An arginine on a loop of the target, a YbaY family lipoprotein, stands out in this binding site because helices from both ends of an 88-residue minibinder meet at it.

Target sequence: MRSFLAPLVMIPALMAAACTTSPEPSSDTTEVRVTATYRERIMLPPGHTLTVRIEDVSRADAPSRVLAETRQPLDGRAPPYAVTLSVPNDEIDSRFEYAARAEIRDAAGALRFTTDTRHSVLTRGASNSADIVMVGVR

Starting binder: SAEEVRARLRYILSFGNRANLEEYAEVIASPENRERALRILKEYMSPENYRRMLRAARRGPEGLRRFFRGEGGRELARRIREARRREQ

Modelled complex:
């Protein structure tokens, strides 16, 4: 009589590493979605650039500070222009006020459109998005 | 340009930032911009505070910088920030 011993492969509880807690990814940034437009019924030639900024506007007695900025060529595209900015979480304080602003410059760097109104974001009940209607400048 | 000055001032005033007004004082006081700039600022001020600002402006940009650093600038900023709180 021959008994065949089945090989007992003890897979250590290492494969039951369901006990291994997956590291939770930490987010270093918060995204702000900005849609910028203008009311003028014009097409902008190639070479125009949209710049969108998120600024700390909390202080009356200190200059506003830029937290995040993005620039994109418009490439003849018509408004509205959608961008997303990533703001470092360590730059966001719930006691402070932040605002989005947008501007368009031509190929020579001359200002064509800009923000003239308040667009609060991130804190004090503001959303993480802004819909900006820029005003024309010459 | 005149439109650029208007837009910049309105943005600064939307938050009541007197430090940015102080930085912008040279443009505000310039002969080509002064009438328009002061008219925009008038919209955000009491009549008495506006008259104080006009007296300061007669001394050129430095007079305006002192006004924005001082009680006149503090009153301006407070008025704007109080109005913003009511909007919320």
């Amino acid at each position: 009589m021959r008994s065949f011993l089945a090989p007992l492969v003890m897979i250590p509880a290492l494969m039951a590493a369901a006990c291994t807690t997956s590291p939770e990814p930490s987010s270093d940034t918060t995204e702000v979605r900005v849609t910028a437009t203008y009311r003028e019924r014009i097409m902008l030639p190639p070479g125009h650039t949209l710049t969108v900024r998120i600024e700390d506007v909390s202080r009356a007695d200190a200059p506003s500070r830029v937290l995040a900025e993005t620039r994109q060529p418009l490439d003849g595209r018509a408004p509205p222009y959608a961008v997303t900015l990533s703001v470092p979480n360590d730059e966001i304080d719930s006691r402070f006020e932040y605002a989005a602003r947008a501007e368009i410059r031509d190929a020579a760097g001359a200002l064509r459109f800009t923000t003239d109104t308040r667009h609060s974001v991130l804190t004090r009940g503001a959303s993480n998005s802004a819909d900006i209607v820029m005003v024309g400048v010459r | 340009s005149a439109e650029e000055v208007r837009a910049r001032l309105r943005y600064i005033l939307s938050f009541g930032n007197r430090a940015n007004l102080e930085e912008y004082a040279e443009v505000i006081a310039s002969p080509e911009n002064r009438e328009r700039a002061l008219r925009i600022l008038k919209e955000y001020m009491s009549p008495e505070n506006y008259r104080r600002m006009l007296r300061a402006a007669r001394r050129g940009p430095e007079g305006l910088r002192r006004f924005f650093r001082g009680e006149g600038g503090r009153e301006l900023a407070r008025r704007i920030r109080e109005a913003r709180r009511r909007e919320q």

That arginine is Arg118. The binder's helix 1 runs toward it from target Val137, helix 6 lies alongside it, and the start of helix 2 meets the target loop spanning Val57 to Ser64. All structures and binding effects here, however plausible, are computed rather than measured. Each trial edits the running best binder.

## Trial 1: Position 44

What does Tyr44→Phe do in helix 3?

Result: Predicted binding is about unchanged, and the edit is not kept. Neither ring makes steady contact with the target, which may be why removing the hydroxyl matters little.

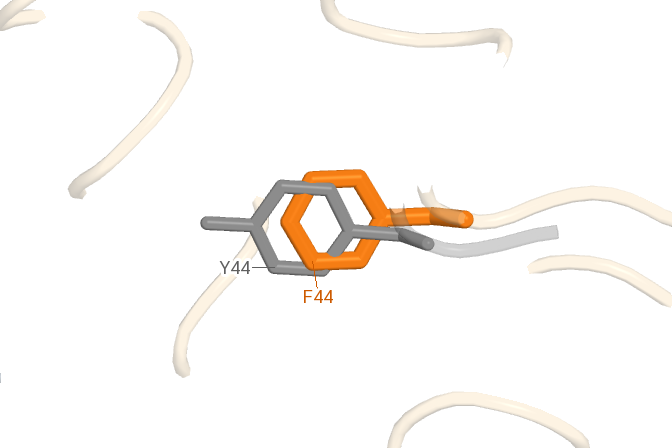
Tyr44→Phe, with the old side chain gray and the new one orange; target residues, blue in other close-ups, are too distant to appear. Here and below, any dashes link polar atoms that lie close in one sampled model; only those that persist from model to model count as bonds in the text.

## Trial 2: Position 15

How does Phe15→Leu fare in helix 1?

Result: It is predicted to improve binding and joins the running best. Phenylalanine lies against target Val57, Glu97, Ala99 and Arg118, while leucine keeps only Val57 and Arg118. However, binder Tyr11 and Ser14 now reach target Thr117, and Ser14 gains a hydrogen bond to the Arg118 backbone. The smaller side chain may let the helix settle closer.

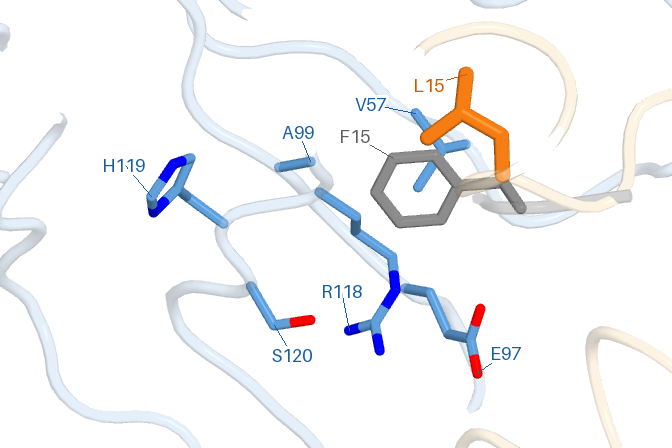
Phe15→Leu among target Val57, Glu97, Ala99 and Arg118.

## Trial 3: Positions 23, 81 and 87

What happens when Glu23→Ser in helix 2 accompanies Arg81→Met and Glu87→Pro in helix 6?

Result: The variant scores far below the running best, with no reliable bound arrangement. The glutamates only graze the target, but Arg81 hydrogen-bonds to the backbone of target Val57 and Ser58 and pairs with Glu97. Methionine can do neither, and proline may disturb the helix, so the cause is uncertain.

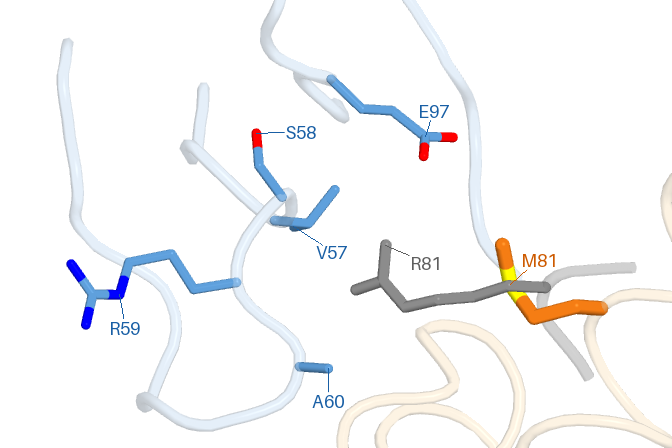
Arg81→Met beside target Val57, Ser58, Ala60 and Glu97.

## Trial 4: Positions 7, 8 and 14

How does helix 1 respond to Ala7→Val, Arg8→Lys and Ser14→Ala?

Result: Together they are predicted to impair binding greatly, and the binder cannot be placed with confidence. Arg8 has no steady partner in the running best. Valine adds bulk near target Thr114 and Val135, while alanine lacks the hydroxyl that bonds to the target's Arg118 backbone. Either change could contribute.

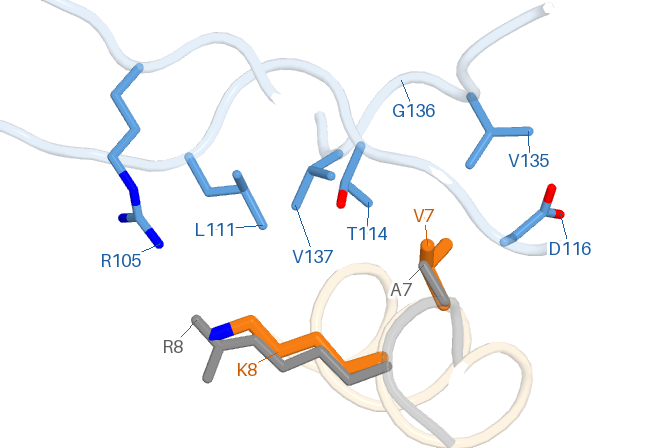
Ala7→Val and Arg8→Lys near target Arg105, Leu111, Thr114 and Val135.

## Trial 5: Position 14

What about Ser14→Gln alone?

Result: It scores far below the running best and yields no dependable complex. Serine nestles against target Thr117 and bonds to the Arg118 backbone. Glutamine is also polar, but is probably too long for that geometry.

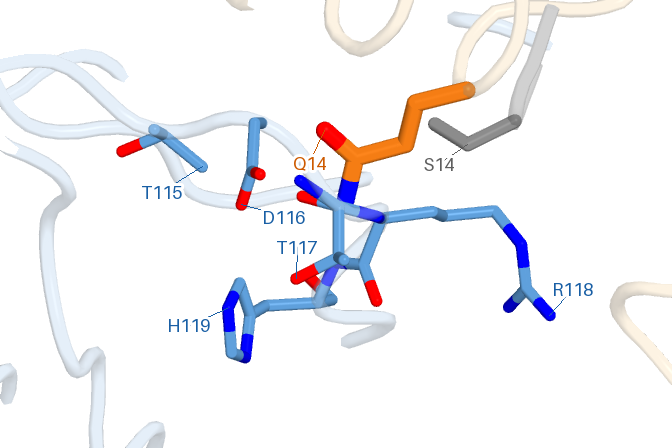
Ser14→Gln overlaid on the earlier pose, by target Asp116, Thr117 and Arg118.

## Trial 6: Positions 7 and 15

What do Ala7→Lys and Leu15→Lys do together?

Result: They are predicted to impair binding severely, leaving the binder's position unresolved. Ala7 skims target Val135 and Val137, and Leu15 rests on target Val57 and Arg118. Lysine could crowd the first site or be repelled by arginine at the second.

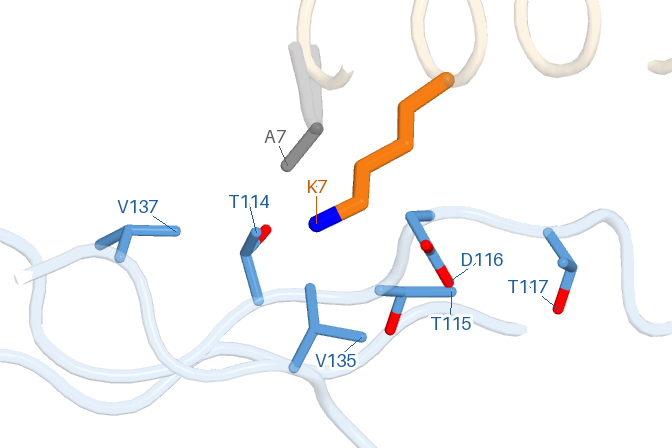
Ala7→Lys overlaid on the earlier pose, facing target Thr114, Asp116, Val135 and Val137.

## Trial 7: Positions 3, 10 and 53

How do Glu3→Arg and Arg10→Gln in helix 1 fare with Met53→Leu in helix 4?

Result: This design scores above the running best, and all three edits carry forward. Arg3 keeps the contact with target Val137 and adds Arg138. Position 10 still just brushes target Asp116, and position 53 has no steady target contact. Arginine's longer reach may help, but no edit can be credited individually.

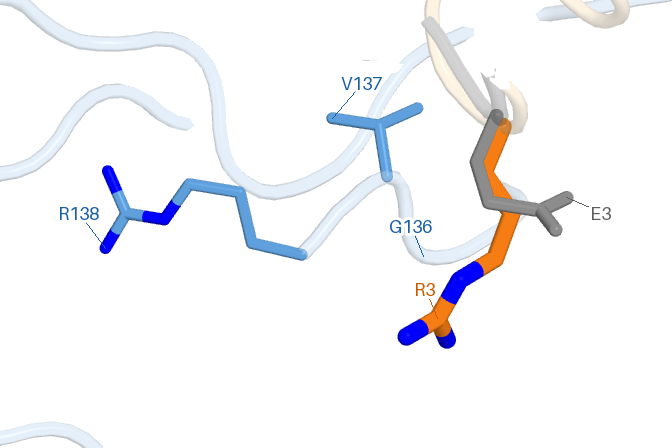
Glu3→Arg beside target Gly136, Val137 and Arg138.

## Trial 8: Position 7

What is the effect of Ala7→Thr?

Result: The edit is predicted to impair binding sharply. Threonine presses on target Thr114, Asp116, Val135 and Val137, which alanine only skims. Meanwhile binder Tyr11 loses its hydrogen bond to target Glu55, and binder Ser14 loses its Thr117 contact and its bond to the Arg118 backbone. The branched side chain seems to prop the helix away.

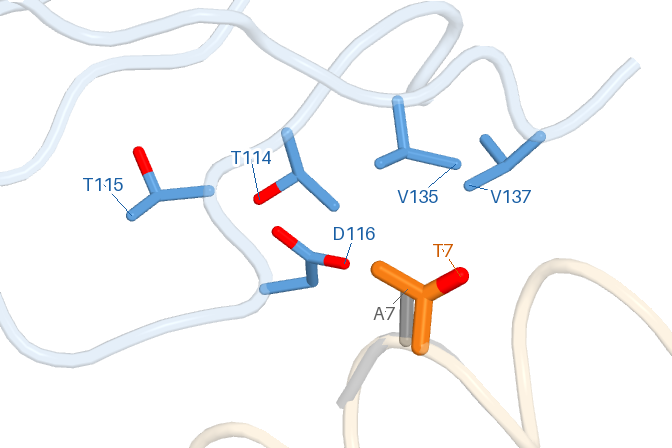
Ala7→Thr against target Thr114, Asp116, Val135 and Val137.

## Trial 9: Positions 11, 17 and 84

What follows from Tyr11→His, Asn17→Gln and Arg84→Tyr?

Result: The combination scores far below the running best, without a trustworthy pose. Tyr11 bonds to target Glu55 and lies on Arg101. Asn17, in the binder loop after helix 1, bonds to the backbone of target Arg59 and Ala62. Arg84 in helix 6 forms a salt bridge with target Glu97. Changing reach or charge at any of them could be responsible.

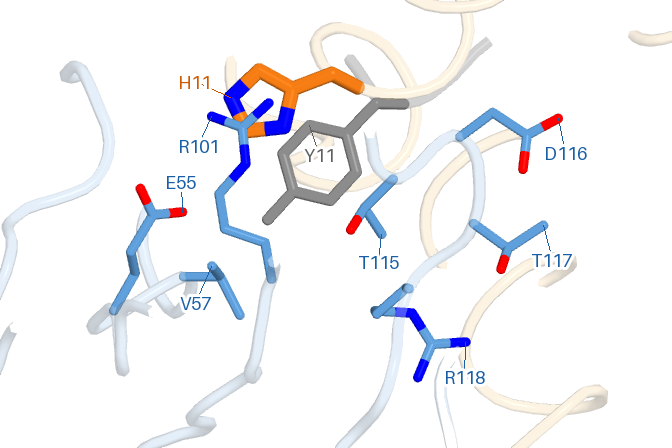
Tyr11→His overlaid on the earlier pose, near target Glu55, Arg101 and Thr115.

## Trial 10: Position 7

How does an unbranched side chain, Ala7→Met, compare?

Result: Methionine is predicted to impair binding heavily, and no convincing complex emerges. Alanine already touches the surface around target Thr114 and Val135. Taken with threonine, this suggests that size is the constraint.

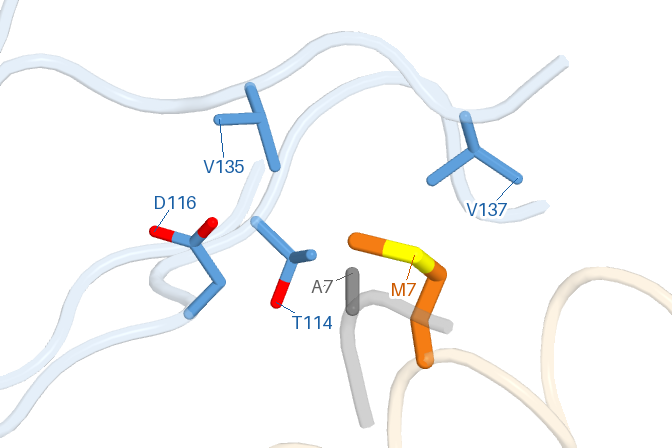
Ala7→Met near target Thr114, Asp116, Val135 and Val137.

## Trial 11: Positions 4 and 15

What comes of Glu4→Asp and Leu15→Met in helix 1?

Result: The pair scores far below the running best, with its placement in doubt. Glu4 lies along target Leu111 and Val137, which the shorter aspartate may not reach. Methionine may fit target Val57 and Arg118 less neatly than compact leucine. Their effects cannot be separated.

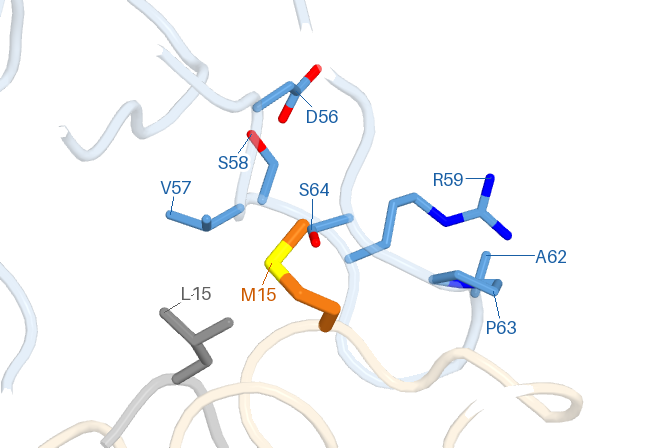
Leu15→Met overlaid on the earlier pose, with target Val57, Ser58 and Arg59.

## Trial 12: Positions 3, 23 and 84

Where do Arg3→Glu, Glu23→Gln and Arg84→Asp lead?

Result: They are predicted to impair binding greatly. Glu3 loses target Arg138, while Gln23 settles on target Pro63. Asp84 gains a salt bridge with target Arg118 but puts negative charge beside Glu97, arginine's former partner. That repulsion may contribute, even though binder Arg81 now pairs with Glu97 and binder Asn20 bonds to target Ser64.

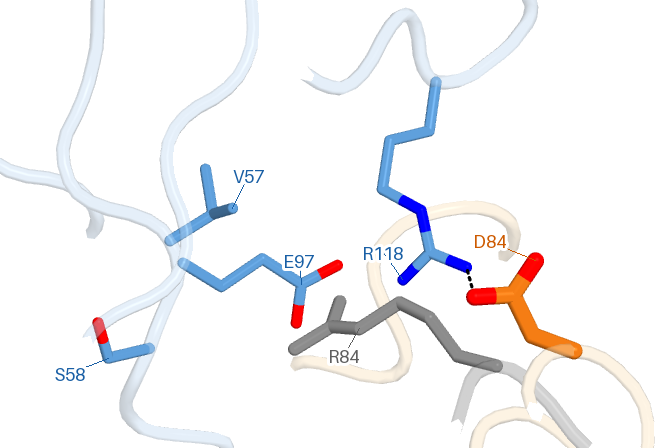
Arg84→Asp near target Glu97 and Arg118.

## Trial 13: Position 81

What does Arg81→Gln change?

Result: It scores below the running best. Arginine bonds to the backbone of target Val57 and Ser58 and leans on Ala60, whereas glutamine makes no lasting contact. Binder Arg18 also loses target Asp61. Holding this loop probably takes arginine's length and hydrogen-bond donors.

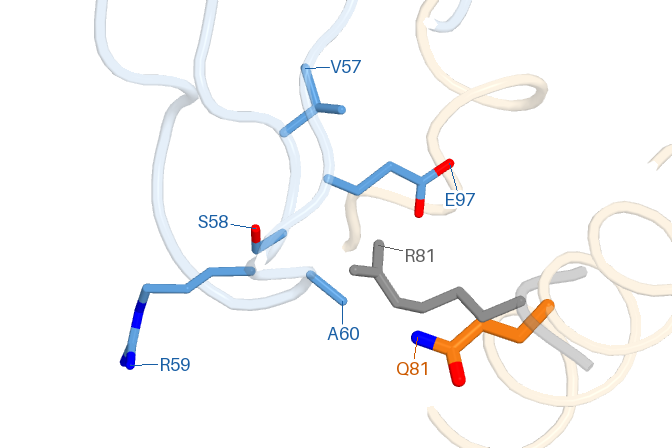
Arg81→Gln beside target Val57, Ser58 and Ala60.

## Trial 14: Position 10

How does the hydrophobic edit Gln10→Ile do?

Result: Isoleucine scores far below the running best and gives no reliable pose. Glutamine only brushes target Asp116, so the contacts do not explain a loss this large.

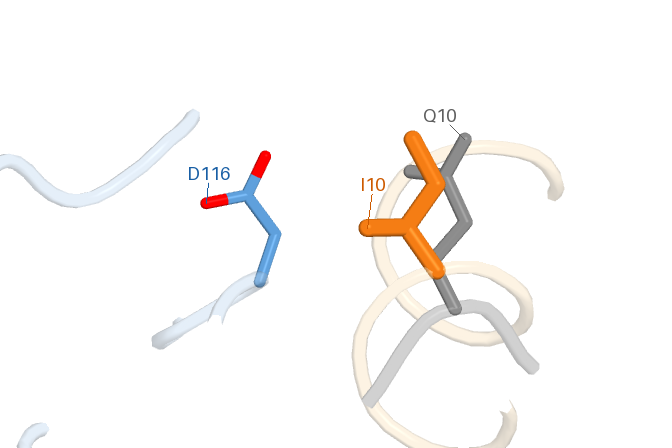
Gln10→Ile near target Asp116.

## Trial 15: Positions 10 and 20

What if Gln10→Arg is paired with Asn20→His in helix 2?

Result: The pair is predicted to improve binding, and both edits enter the running best. Asparagine scarcely reaches target Pro63 and Ser64, but histidine rests on the proline and hydrogen-bonds to the serine's backbone and side chain. The restored Arg10 still only grazes target Asp116. The contacts point toward His20, though it is not tested alone.

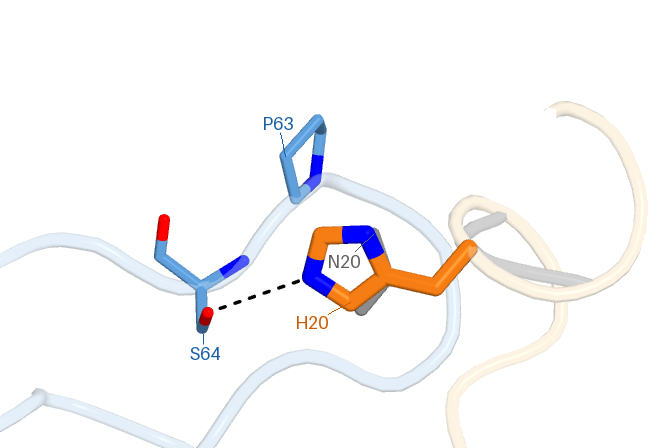
Asn20→His beside target Pro63 and Ser64.

## Trial 16: Position 10

What difference does Arg10→Asn make?

Result: It scores about level with the running best, so Arg10 stays. Both side chains lightly touch target Asp116, and binder Tyr11 gains a backbone hydrogen bond to that residue. Positive charge seems dispensable here.

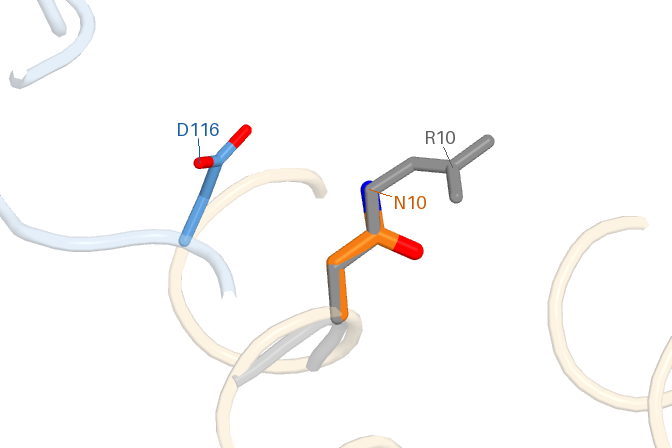
Arg10→Asn near target Asp116.

## What this target wants

The overall best design comes from trial 15: SAREVRARLRYILSLGNRAHLEEYAEVIASPENRERALRILKEYMSPENYRRLLRAARRGPEGLRRFFRGEGGRELARRIREARRREQ

It carries Glu3→Arg, Phe15→Leu, Asn20→His and Met53→Leu, scores far above the start, and has a confidently predicted interface.

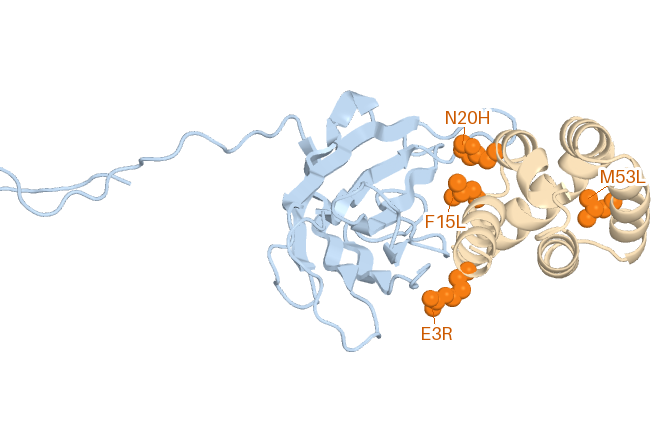
The final complex, with the target pale blue, the binder pale orange and side chains that differ from the start as orange spheres.

The predictions favor a closely seated helix 1. That means a small alanine at 7, tyrosine at 11 reaching target Glu55, a short serine at 14 bonding to the target's Arg118 backbone, and compact, hydrophobic leucine at 15. Binder Arg3 and Glu4 cover target Val137, though both are tested only in combinations. Position 10 accepts polar arginine, glutamine or asparagine.

Along the target loop from Val57 to Ser64, the predictions favor side chains that hydrogen-bond to backbone: binder Asn17, His20 and Arg81. Nearby, binder Arg84 offers positive charge to target Glu97.

They argue against added bulk at 7 or 14, isoleucine at 10 and glutamine at 81, and more tentatively against an acid at 84. A new contact appears worthwhile only when the rest of the interface stays in place.